# Reshaping a nanobody's interface with acylphosphatase-2-like

The starting design is a 124-residue nanobody (VHH) that sits against two helices and a neighboring loop of an acylphosphatase-2-like protein. All structures and binding outcomes here are predictions, with no experimental measurements behind them.

Target: MATGGKAESKTSVDFEVFGKVQGVFFRKNTQKTALSHGIVGWVKNTSQGTVQGQCQGTESKMKIMKEWLSKVGSKKSRIDNCDFKNERNIQSFEYRSFKITH

Starting nanobody: AVQLQASGGGFVQPGGSLRLSCAASGFTFSIYDMGWFRQAPGKEREFVSYIYYLEDETYYADSVKGRFTISRDNSKNTVYLQMNSLRAEDTATYYCAKYRGPRGYSSASSVDYWGQGTQVTVSS

Numbering runs sequentially along each chain, not by an antibody scheme. In the binder's CDR1 loop, T28, S30, I31 and Y32 cover a helical patch formed by target H37, I64, E67, W68 and V72. In CDR2, Y52, Y53 and L54 reach target N29, K32, T33 and W68, while binder Y52 and E57 meet K75 in the target's loop.

Each mutant is built on the current lead, the best design so far, and compared with it.

## S30->G

Binder S30 hydrogen-bonds to target H37. Following S30->G, the nanobody is predicted to bind less tightly. No reliable pose emerges, but glycine has no hydroxyl to offer the histidine and may also loosen CDR1.

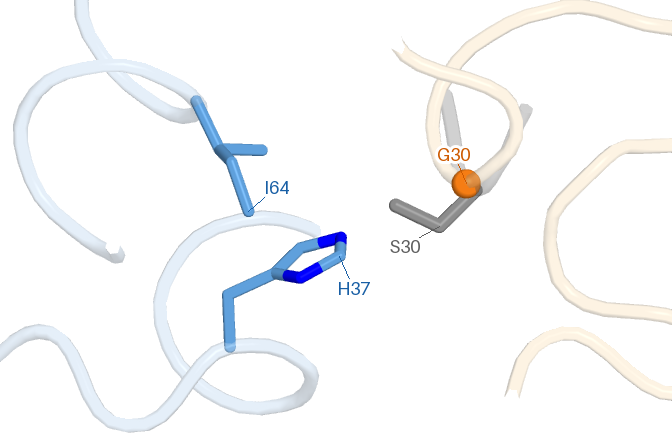
S30->G near target H37 and I64, with the old side chain gray, the new one orange and target residues blue. Dashes in these pictures mark polar contacts in a single prediction; a bond that most other predictions lack is treated as absent in the text.

## Y53->W and L54->N

Binder Y53 hydrogen-bonds to target T33 and W68, and binder L54 rests against target K32. The pair is estimated to diminish binding greatly, and the binding geometry is uncertain. Tryptophan may be too bulky, or asparagine too polar to replace leucine's packing.

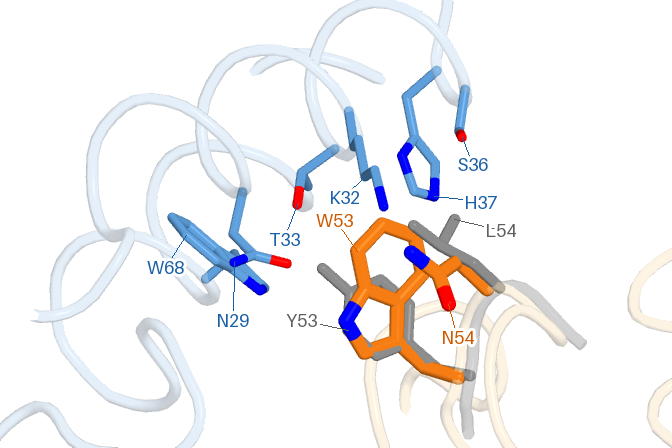
Y53->W and L54->N among target K32, T33 and W68.

## T28->E and Y53->A

Binder T28 touches target I64 and hydrogen-bonds to E67, while binder Y53 lies against target T33. In silico, this mutant's affinity declines steeply, with no dependable pose. Glutamate could repel target E67, and alanine removes an entire ring, so either might be responsible.

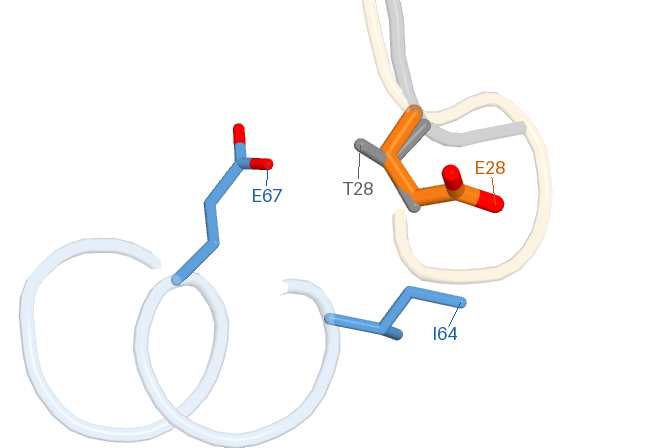
T28->E beside target I64 and E67.

## G104->D

Binder G104, in CDR3, makes no lasting contact with the target. The computed call for G104->D is that binding is sharply up, and this mutant becomes the current lead.

D104 makes no lasting contact either. Its neighbor R103, however, now hydrogen-bonds to the backbone of target G73 and pairs backbone to backbone with target K75. Replacing a flexible glycine plausibly settles CDR3 into a shape that fits the target's loop.

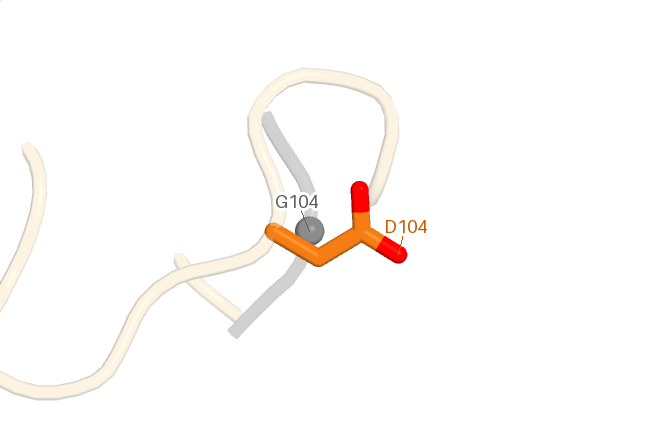
G104->D, with no target residue close enough to draw.

## Y52->Q and R103->D

Binder Y52 hydrogen-bonds to target N29 and leans on K75, while binder R103 holds target G73 and K75. With both replaced, the modelled nanobody binds far more loosely.

Q52 finds no stable partner, D103 only grazes target K75, and binder E57 loses its salt bridge to that lysine. Binder S30 and P102 gain packing against target H37 and K75, respectively, apparently too little to compensate.

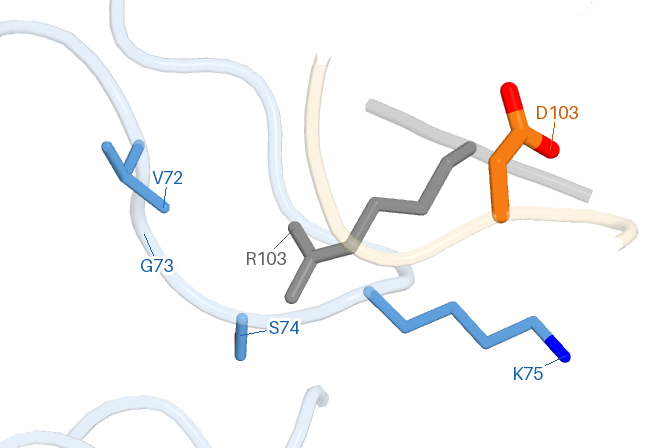
R103->D beside target V72, G73, S74 and K75.

## S30->P and D33->E

Binder S30 bonds to target H37, whereas binder D33 just brushes target K75. After these replacements, binding is expected to be much weaker, and the complex cannot be placed with confidence. Proline removes the hydroxyl and restricts the backbone, while the longer glutamate may disturb its neighbors.

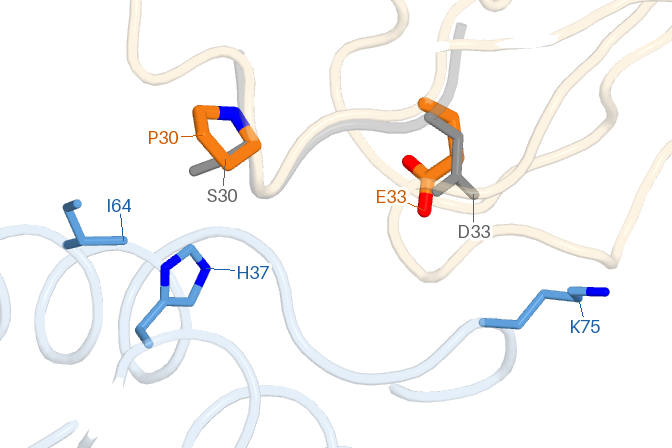
S30->P and D33->E with target H37, I64 and K75.

## I31->N

In the current lead, binder I31 nestles among target I64, E67, W68 and V72. The estimate is that I31->N cuts binding severely.

N31 still touches target W68 and hydrogen-bonds to the I64 backbone, but the other packing disappears, as does the bond from binder S30 to target H37. A new hydrogen bond seems poor payment for placing an amide in a largely hydrophobic pocket.

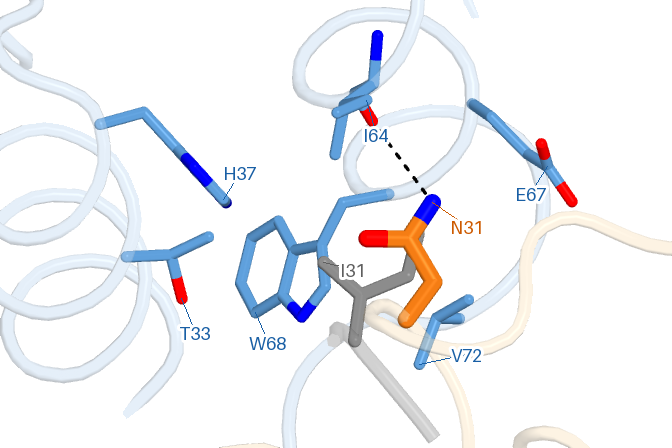
I31->N among target I64, E67, W68 and V72.

## Y32->F

Binder Y32 hydrogen-bonds to target E67 and rests on V72. Computed affinity for Y32->F falls below the current lead's. The ring still meets target V72, but the hydrogen bond is gone and binder I31 loses touch with target I64. The hydroxyl probably helps hold CDR1 against the helix.

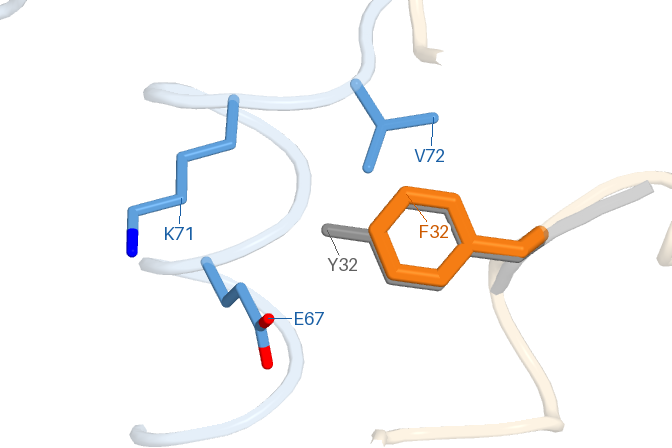
Y32->F near target E67, K71 and V72.

## S30->Y and P102->D

Binder S30 engages target H37, and P102 in CDR3 skims target V72, K75 and S77. The prediction for this pair is that binding is far down. Without a trustworthy pose, crowding by tyrosine and a loss of proline's stiffness remain only possibilities.

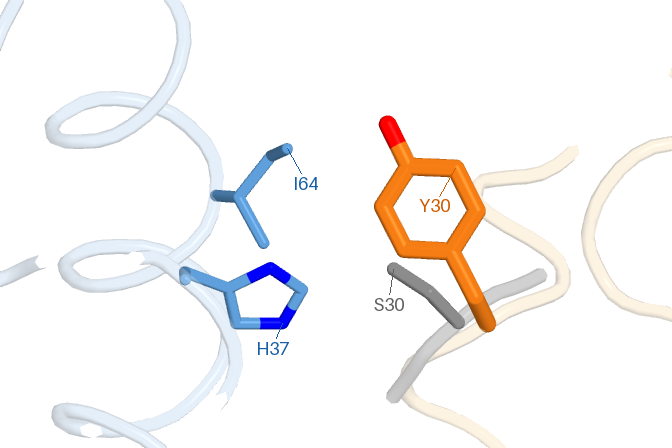
S30->Y beside target H37 and I64.

## I31->F and G101->D

Binder I31 occupies the pocket around target W68, while binder G101 lightly touches target K71, V72, S74 and K75. This mutant binds much more loosely in the prediction and has no well-defined placement. Phenylalanine may overfill the pocket, or aspartate may fit badly where CDR3 approaches the target.

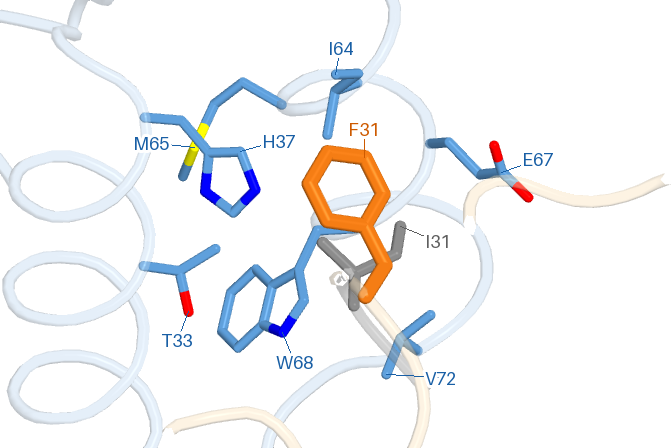
I31->F laid onto the earlier design's pose, among target I64, E67, W68 and V72.

## L54->E and R103->A

Binder L54 lies along target K32, and binder R103 grips target G73 and K75. Following these replacements, the nanobody is expected to bind far less tightly.

The pose is unresolved. Glutamate could in principle pair with the lysine, but any such gain seems outweighed by losing the leucine, the arginine or both.

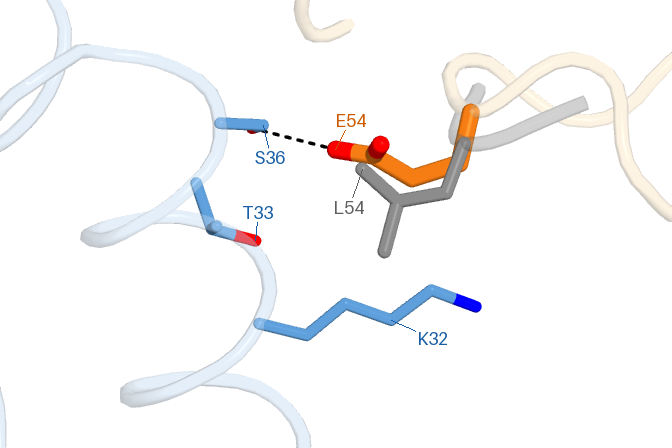
L54->E near target K32, T33 and S36.

## E57->F

Binder E57 forms a salt bridge with target K75. E57->F is estimated to weaken binding greatly.

F57 has no persistent contact, and binder R103 lets go of the target's loop, although binder P102 now presses on target K75. The salt bridge may help position that loop for CDR3, besides supplying its own attraction.

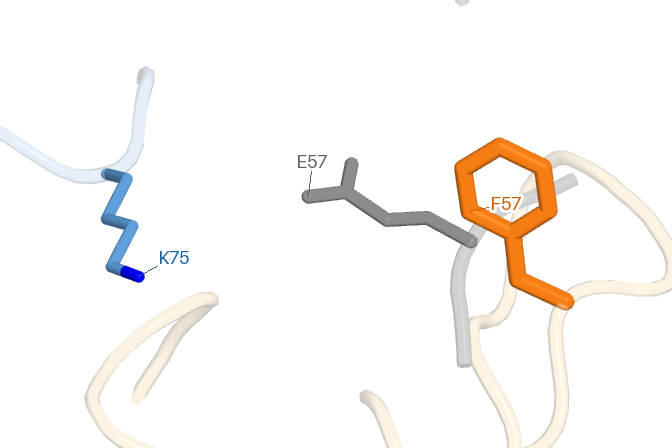
E57->F beside target K75.

## Y59->D

Binder Y59, in CDR2, makes only glancing contact with target K75. In silico, affinity drops steeply with Y59->D.

D59 does not engage the target, and binder R103 loses its bond to target G73. These small contact changes do not fully explain so large a drop.

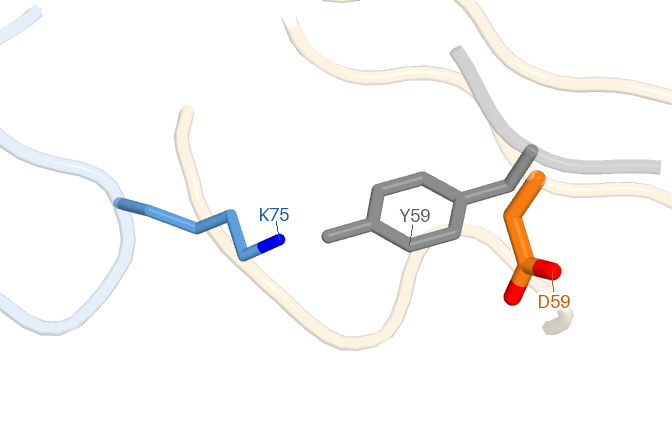
Y59->D near target K75.

## P102->D

Binder P102 sits at the fringe of target V72, K75 and S77. For P102->D alone, the computed call is that binding is down.

D102 keeps no stable contact, and binder R103 trades its hydrogen bonds for packing against target K76. Proline probably helps orient the arginine. The loss is milder than with S30->Y included, suggesting that the tyrosine carries its own cost.

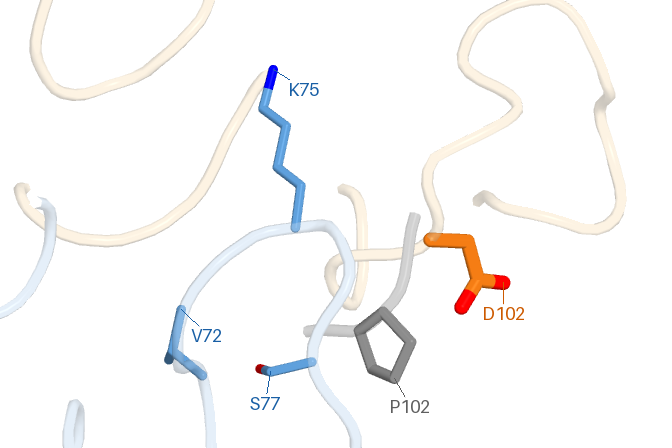
P102->D with target V72, K75 and S77.

## Y52->K

Binder Y52 contacts target N29 and K75. With Y52->K, the modelled nanobody holds the target far more loosely.

K52 finds no partner, and the binder loses both the E57 salt bridge and the R103 hydrogen bonds, while P102 gains packing on target K75. A long, positive side chain may repel that lysine or compete with it for binder E57.

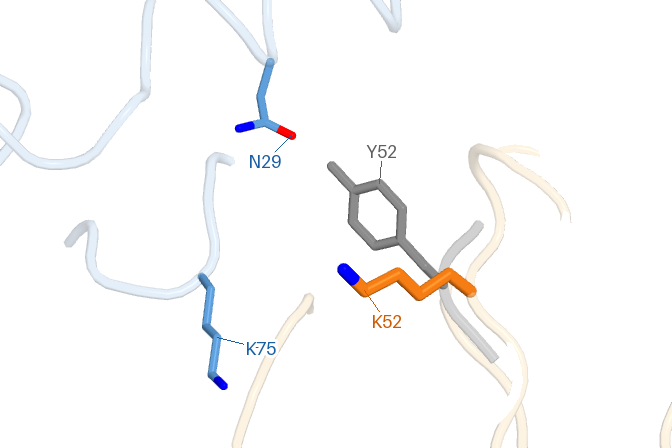
Y52->K near target N29 and K75.

## S30->I and Y53->F

Binder S30 hydrogen-bonds to target H37, and binder Y53 both bonds to and packs against target T33 and W68. Following the two replacements, binding is predicted to be weaker.

I30 and F53 touch the same partners without hydrogen bonds, and binder T28 and I31 both lose contact with target I64. That suggests CDR1 has shifted, although the two replacements cannot be separated here.

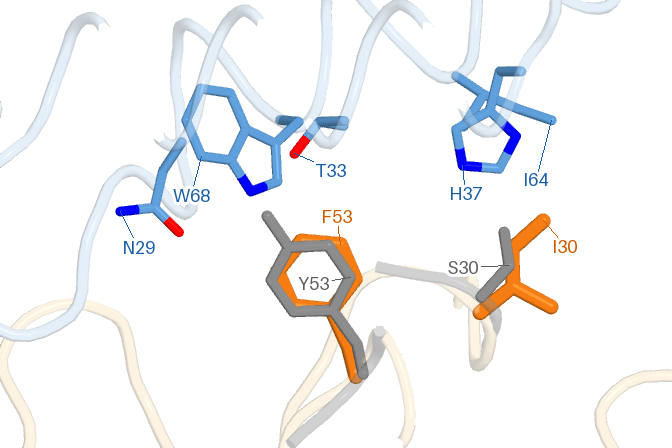
Y53->F and S30->I among target T33, H37, I64 and W68.

## T28->Y and Y53->F

Binder T28 meets target I64 and hydrogen-bonds to E67, while binder Y53 bonds to target T33 and W68. This pair is estimated to boost binding, so both replacements join G104->D in the current lead.

Y28 lies across target I64 and E67, and F53 keeps its packing on target T33 and W68. Both give up hydrogen bonds, so aromatic surface may matter more at these sites. Since F53 appears in both this mutant and the previous one, their difference lies at positions 28 and 30.

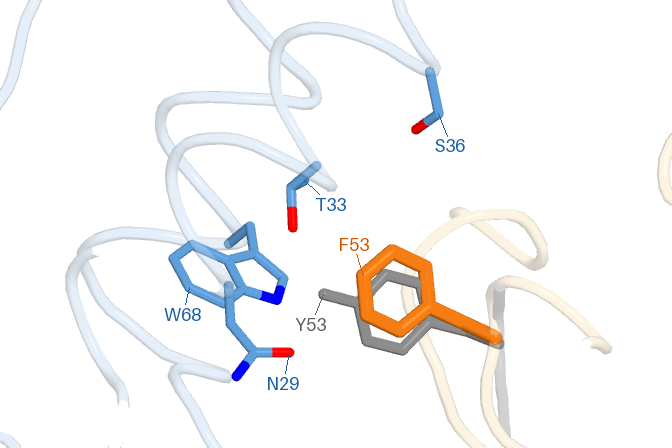
Y53->F near target N29, T33, S36 and W68.

## Y52->S

In the current lead, binder Y52 hydrogen-bonds to target N29 but no longer leans on K75. In silico, affinity improves with Y52->S, and the replacement is carried forward.

S52 makes no lasting contact, so direct interactions do not explain the gain. A small, neutral residue may leave room around target K75, whereas the glutamine and lysine mutants, made on an earlier lead, both lose the salt bridge there.

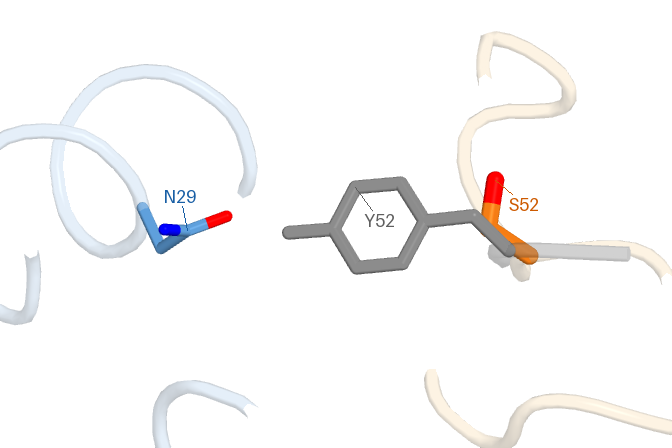
Y52->S beside target N29.

## Y32->W and G101->R

Binder Y32 engages target E67 and V72, and binder G101 skirts target K71, V72, S74 and K75. The predicted call is that binding is down, so the current lead stands.

W32 preserves the tyrosine's contacts, R101 hydrogen-bonds to target V72, S74 and S77, and binder P102 settles against target K75. However, binder R103 loses its hold on the loop. The new arginine may displace a more valuable interaction, though tryptophan's bulk could also contribute.

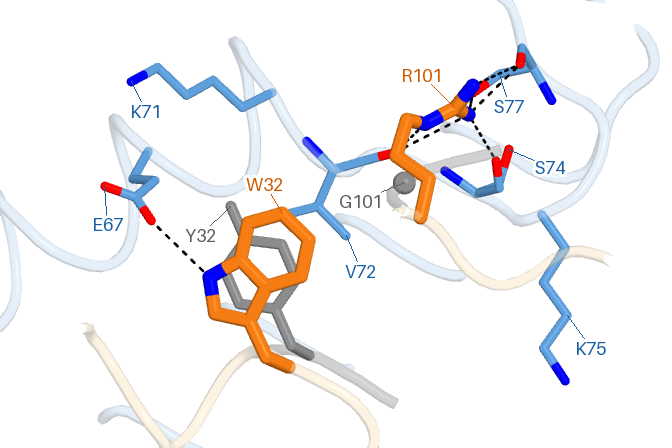
G101->R and Y32->W with target E67, V72, S74, K75 and S77.

## The resulting design

The best design carries T28->Y, Y52->S, Y53->F and G104->D, and is predicted to bind far more tightly than the start. Its confidently modelled interface also includes a salt bridge from binder D56 to target K32.

Final nanobody: AVQLQASGGGFVQPGGSLRLSCAASGFYFSIYDMGWFRQAPGKEREFVSYISFLEDETYYADSVKGRFTISRDNSKNTVYLQMNSLRAEDTATYYCAKYRGPRDYSSASSVDYWGQGTQVTVSS

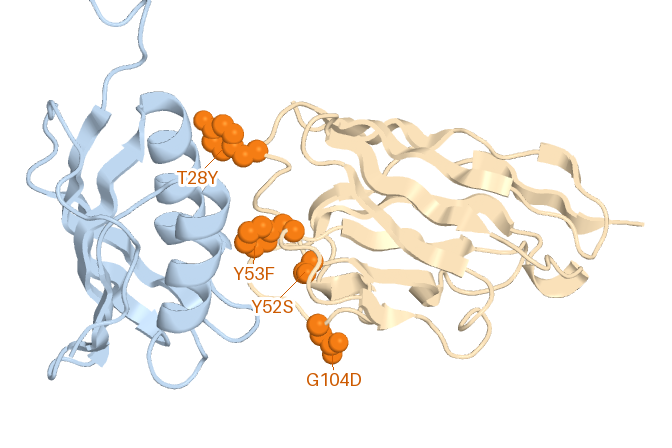
The whole final complex, with the target pale blue, the binder pale orange and side chains that differ from the start as orange spheres.

## What this target wants from a binder

Against the helices, the predictions favor well-fitted nonpolar side chains: binder I31 in the pocket by target I64 and W68, aromatic rings at binder 28 and 53, and L54 along target K32. They also favor a small hydrogen-bonding residue at binder 30 for target H37, and tyrosine at binder 32 for target E67.

At the target's loop, they favor an acid at binder 57 to pair with target K75, and binder R103 bonded to the loop's backbone. Supporting binder residues matter despite little direct contact: serine at 52, tyrosine at 59, proline at 102 and aspartate at 104.

The predictions argue against a polar residue at binder 31, a positive charge at 52, and replacements that dislodge E57 or R103, even when they add contacts elsewhere.